# Engineering an antibody Fv against the Ras-associating domain of Rap guanine nucleotide exchange factor 2

The target is the Ras-associating domain of human Rap guanine nucleotide exchange factor 2: PDQVLRVFKADQQSRYIMISKDTTAKEVVIQAIREFAVTATPDQYSLCEVSVTPEGVIKQRRLPDQLSKLADRIQLSGRYYLKNNME

The starting binder is an antibody Fv: VH: EVQLVESGAEVKKPGSSVKVSCKASGYTFTSYFMHWVRQAPGQGLEWMGGIITGSGDPYYAQKFQGRVTITADESTSTAYMELSSLRSEDTAVYYCARQDRLTDDGLDVWGQGTTVTVSS VL: QSALTQPASVSGSLGQSVTISCTGTSSDVEFFILVSWYQQHPGKAPNLMIYENKRASGVSNRFSGSKSGNTASLTISGLQAEDEADYYCSSSIVRAYIVFGGGTKLTVL

The site lies across target strands and their adjoining loops. It mixes nonpolar side chains (Phe8, Val50, Val52, Ile58, Leu76) with basic ones (Arg6, Arg79, Lys83). Binder residues carry the prefix H: or L: for the heavy or light chain, target residues carry none, and numbering is sequential along each chain. Every structure and binding effect described here is computed, not measured.

1. Given L:S92E in CDR-L3, the mutant is expected to fall short of the starting design in binding the target. A small hydroxyl side chain becomes a longer, charged one. Neither binder is placed reliably on the target, so no contact explains the loss.

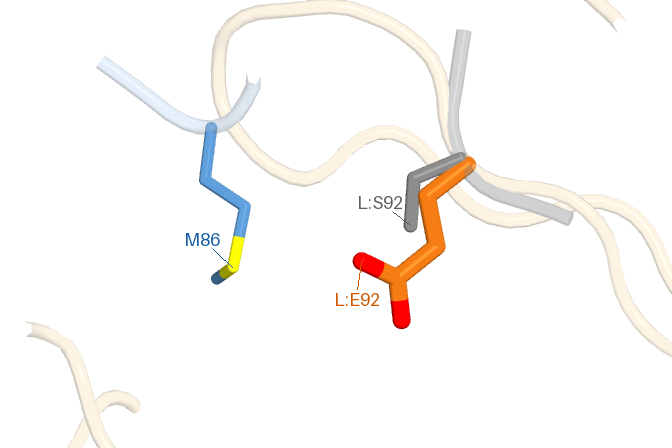
L:S92E with target Met86, the old binder overlaid on the new pose (old side chain gray, new orange, target residues blue). The close-ups each come from a single predicted structure, whose polar contacts are dashed; a bond that most other predictions lack is treated as absent in the text.

2. If L:F31L is engineered into CDR-L1, the binder is predicted to be a looser partner. The side chain stays hydrophobic but loses its aromatic ring. The binding geometry remains uncertain, and so does the cause.

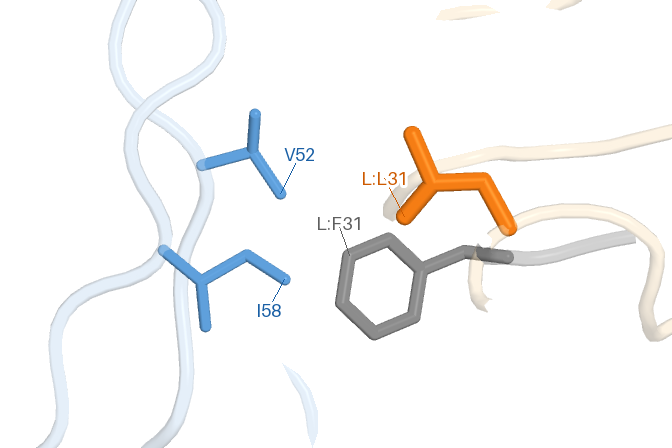
L:F31L with target Val52 and Ile58, the old binder overlaid on the new pose.

3. The H:F33Y + L:F31N mutant is predicted to lose affinity. One substitution adds a hydroxyl in CDR-H1, and the other replaces a CDR-L1 ring with a small amide. There is no dependable pose, and their effects cannot be separated.

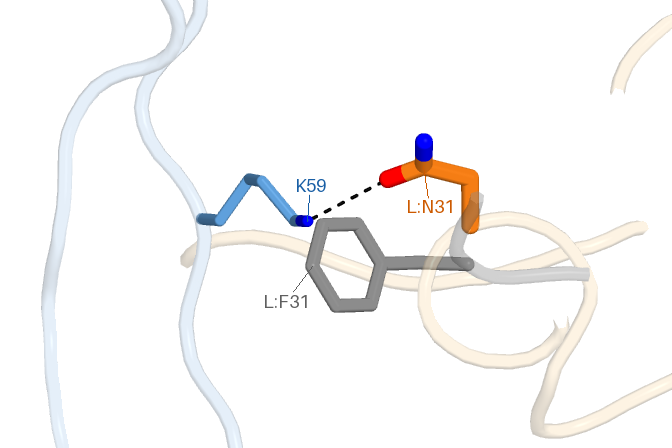
L:F31N with target Lys59, the old binder overlaid on the new pose.

4. With the starting design as the baseline, L:I33Y lowers computed affinity. A bulkier aromatic side chain in CDR-L1 leaves the docking unresolved, and the starting design remains the current lead.

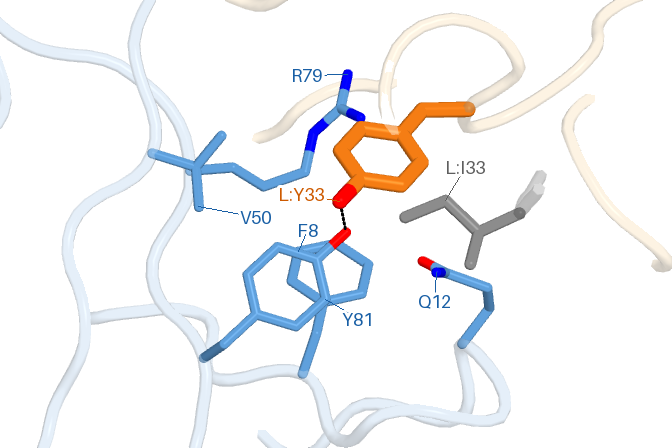
L:I33Y with target Phe8, Gln12, Val50, Arg79 and Tyr81.

5. Given L:V94T + L:R95P in CDR-L3, the mutant is expected to surpass the current lead in binding by a wide margin. A defined pose now emerges. L:Thr94 lies against Val50 and Ser51 and hydrogen-bonds to the Ser77 backbone, while L:Pro95 rests on Arg79. Proline may stiffen the loop, and removing arginine may relieve repulsion from Arg79, although this mutant alone cannot divide the credit. Both substitutions are carried forward.

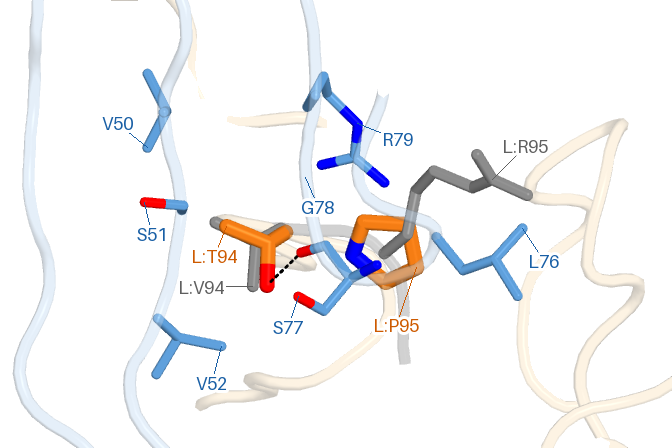
L:V94T + L:R95P with target Val50 to Val52 and Leu76 to Arg79.

6. If H:I52D is engineered into CDR-H2, the binder is predicted to be probably a looser partner. H:Ile52 packs against Leu76, whereas aspartate only grazes it, and the distant L:Glu30 salt bridge to Lys83 is also lost. A carboxylate plausibly suits a leucine neighbor less well than a hydrocarbon does. The current lead stands.

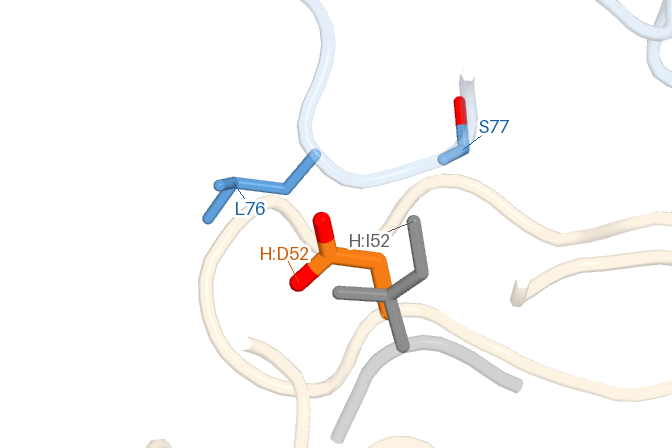
H:I52D with target Leu76 and Ser77.

7. The L:T94V mutant is predicted to keep roughly the affinity of the current lead. Valine gives up the hydrogen bond to Ser77 but retains Val50 and Ser51 and adds Val52. Because this mutant differs from the start only by L:R95P, that substitution appears sufficient for the earlier large gain. The current lead keeps threonine.

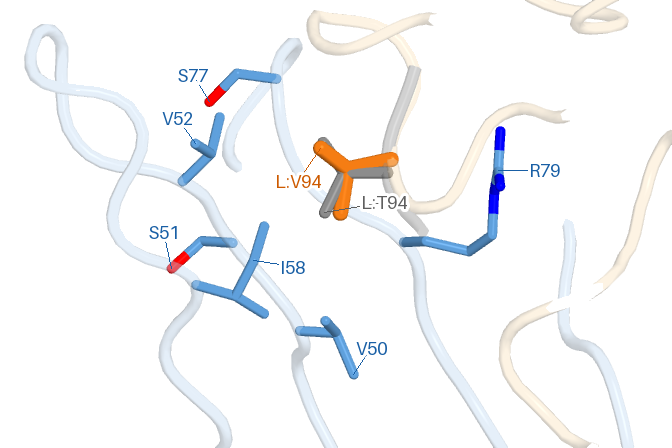
L:T94V with target Val50, Ser51, Val52 and Ser77.

8. With the current lead as the baseline, H:I52D + H:L102E lowers modelled affinity. Aspartate keeps contact with Leu76 this time, but H:Tyr59 leaves Val52, Thr53 and Pro54. In CDR-H3, H:Leu102 skims Arg6 and Tyr16, and glutamate skims only Tyr16. Mutant 6 casts suspicion on the aspartate, and the pair is set aside.

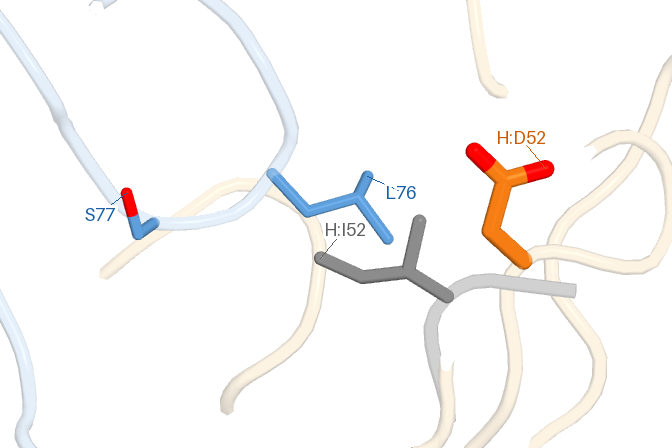
H:I52D with target Leu76 and Ser77.

9. Given H:F33W + H:I52D, the mutant is expected to bind less well than the current lead. Both original side chains press against Leu76. Tryptophan moves to Ser77 and aspartate hardly reaches the leucine, so reduced nonpolar cover of Leu76 may contribute. The current lead is unchanged.

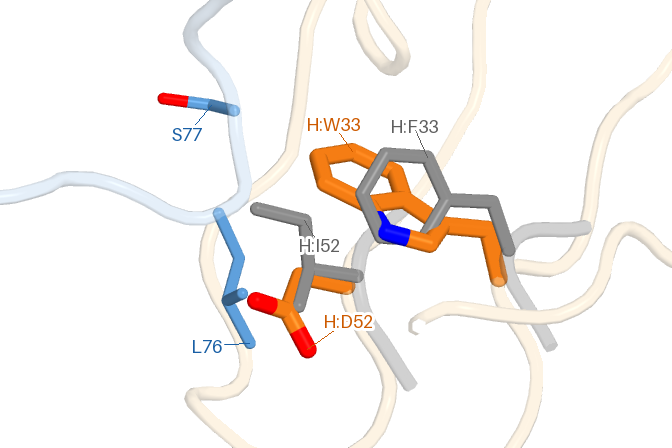
H:F33W + H:I52D with target Leu76 and Ser77.

10. If H:S31D + H:L102E is introduced, the binder is predicted to be an essentially unchanged partner. Neither serine nor aspartate at this CDR-H1 position holds a lasting contact, and glutamate loses only the marginal contacts of H:Leu102. The added charges seem tolerated at the periphery but are not adopted.

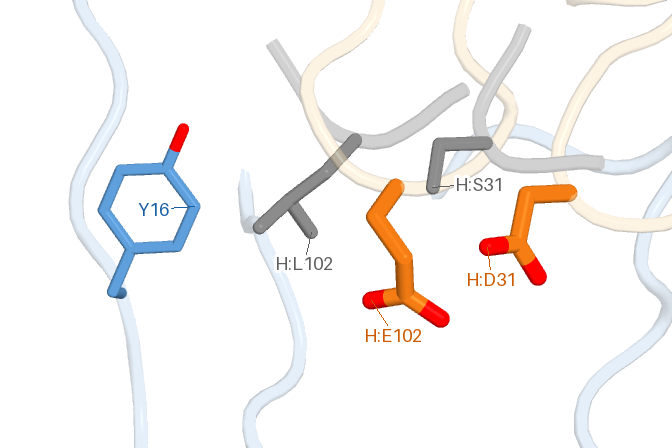
H:S31D + H:L102E with target Tyr16.

11. The H:F33W + H:L102E + L:V29M mutant is expected to retain about the affinity of the current lead. Tryptophan again exchanges Leu76 for Ser77, glutamate brushes Tyr16, and neither L:Val29 nor L:Met29 in CDR-L1 engages the target steadily. The current lead stays.

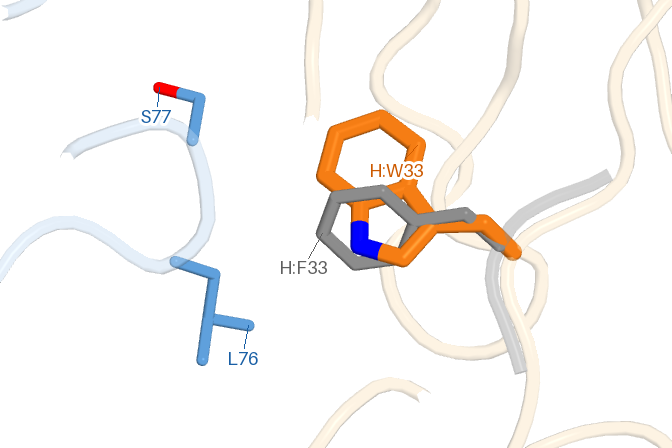
H:F33W with target Leu76 and Ser77.

12. Relative to the current lead, L:T94D lowers predicted affinity. Aspartate loses Val50 and hydrogen-bonds to the backbone of Val52 instead of Ser77. The whole pose shifts, drawing H:Tyr59 away from Val52, Thr53 and Pro54. Since threonine and valine both serve here, the position seems to prefer a neutral, beta-branched side chain. Threonine is retained.

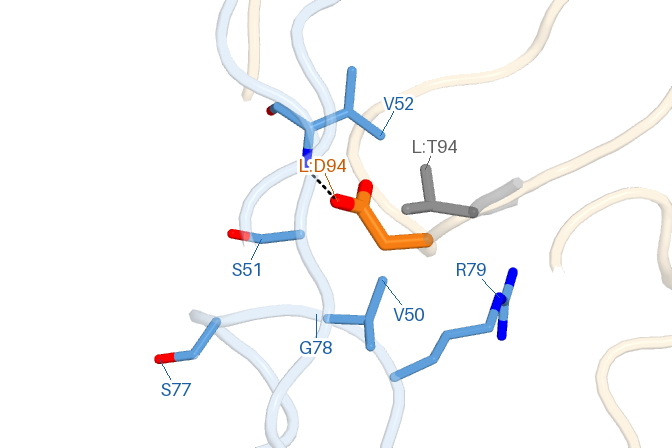
L:T94D with target Val50 to Val52 and Ser77 to Arg79.

13. Given H:R101L + L:F31P, the mutant is expected roughly to equal the current lead in binding. In CDR-H3, leucine settles on Leu76, which H:Arg101 only grazes. Proline meets Tyr81, whereas L:Phe31 contacts Val50 and Gln60, and the Lys83 salt bridge passes from L:Glu30 to L:Asp28. Gains and losses may cancel, and neither substitution is kept.

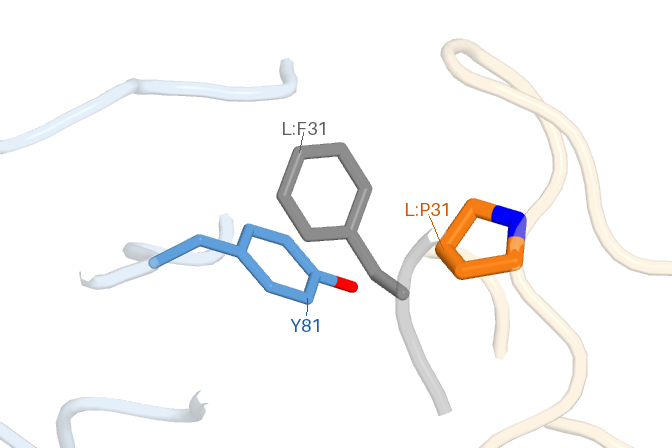
L:F31P with target Tyr81, the old binder overlaid on the new pose.

14. If H:F33W + H:Q99L + H:R101K is engineered into the binder, it is predicted to be a tighter partner. Tryptophan shifts to Ser77, while lysine lies against Leu76 more fully than arginine does. Its methylene chain may replace the cover that H:Phe33 supplies. Neither H:Gln99 nor H:Leu99 in CDR-H3 makes a lasting target contact. Elsewhere, H:Leu102 gains Val4 and L:Pro95 loses Arg79. No single substitution can be credited, and all three are carried forward.

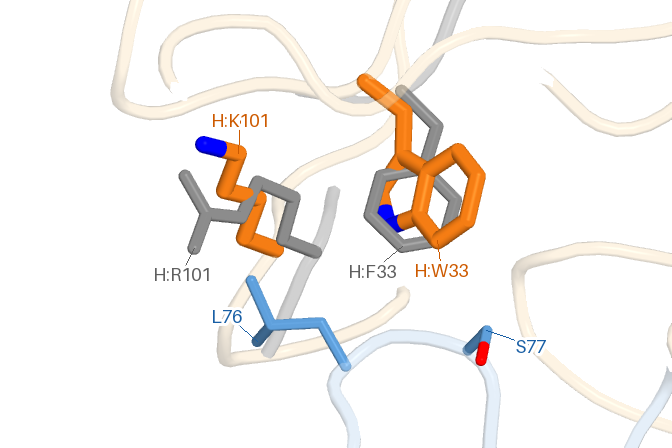
H:F33W + H:R101K with target Leu76 and Ser77.

15. With the current lead as the baseline, H:L102E raises predicted affinity and is kept. Leucine lies against Val4 and Tyr16, whereas glutamate only brushes Arg6 and Tyr16, so local packing does not explain the gain. Attraction to Arg6 may help, as may a new backbone hydrogen bond between H:Tyr60 and Gly56. Mutants 8, 10 and 11 carry this substitution without improving, so its benefit may depend on the surrounding sequence.

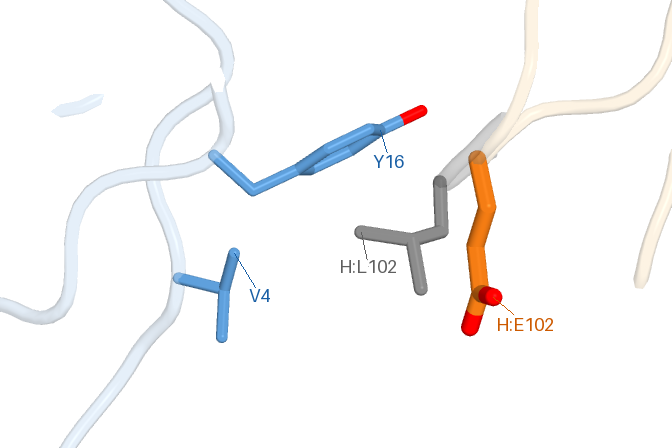
H:L102E with target Val4 and Tyr16.

The best design overall is mutant 15, which carries H:F33W + H:Q99L + H:R101K + H:L102E + L:V94T + L:R95P: VH: EVQLVESGAEVKKPGSSVKVSCKASGYTFTSYWMHWVRQAPGQGLEWMGGIITGSGDPYYAQKFQGRVTITADESTSTAYMELSSLRSEDTAVYYCARLDKETDDGLDVWGQGTTVTVSS VL: QSALTQPASVSGSLGQSVTISCTGTSSDVEFFILVSWYQQHPGKAPNLMIYENKRASGVSNRFSGSKSGNTASLTISGLQAEDEADYYCSSSITPAYIVFGGGTKLTVL

It is predicted to bind far better than the starting design, and its interface is modelled with moderate confidence.

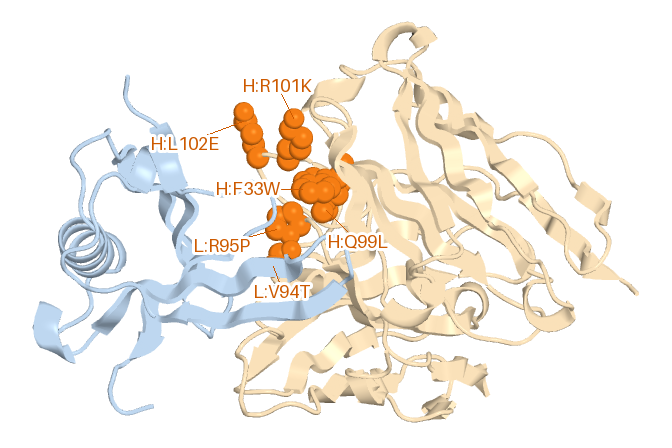
The final complex, with the target pale blue, the binder pale orange and side chains that differ from the start as orange spheres.

Against this target, the predictions favor a CDR-L3 that fits between the Val50 strand and the segment from Ser77 to Arg79. They prefer threonine or valine at L:94 and proline over arginine at L:95, perhaps for loop shape or charge removal, since the proline's own contact is dispensable. Near Leu76 and Ser77, they favor nonpolar H:Ile52, along with H:Trp33, H:Leu99 and H:Lys101 as a set. In that background, acidic H:Glu102 is preferred to leucine.

Other positions support the modelled interface but are untested by substitution. Aromatic H:Tyr59 and L:Tyr97 cover the stretch from Val52 to Ile58, L:Leu34 lies against Phe8, and acidic H:Asp104 and L:Glu52 pair with Arg79 and Arg6, respectively.

Despite those basic target residues, the predictions disfavor aspartate at L:94 and probably at H:52. In the starting background they also disfavor glutamate at L:92, tyrosine at L:33 and leucine at L:31. The favored binder keeps neutral side chains against the nonpolar patches and reserves its negative charges for positions facing the target's arginines without disturbing that packing.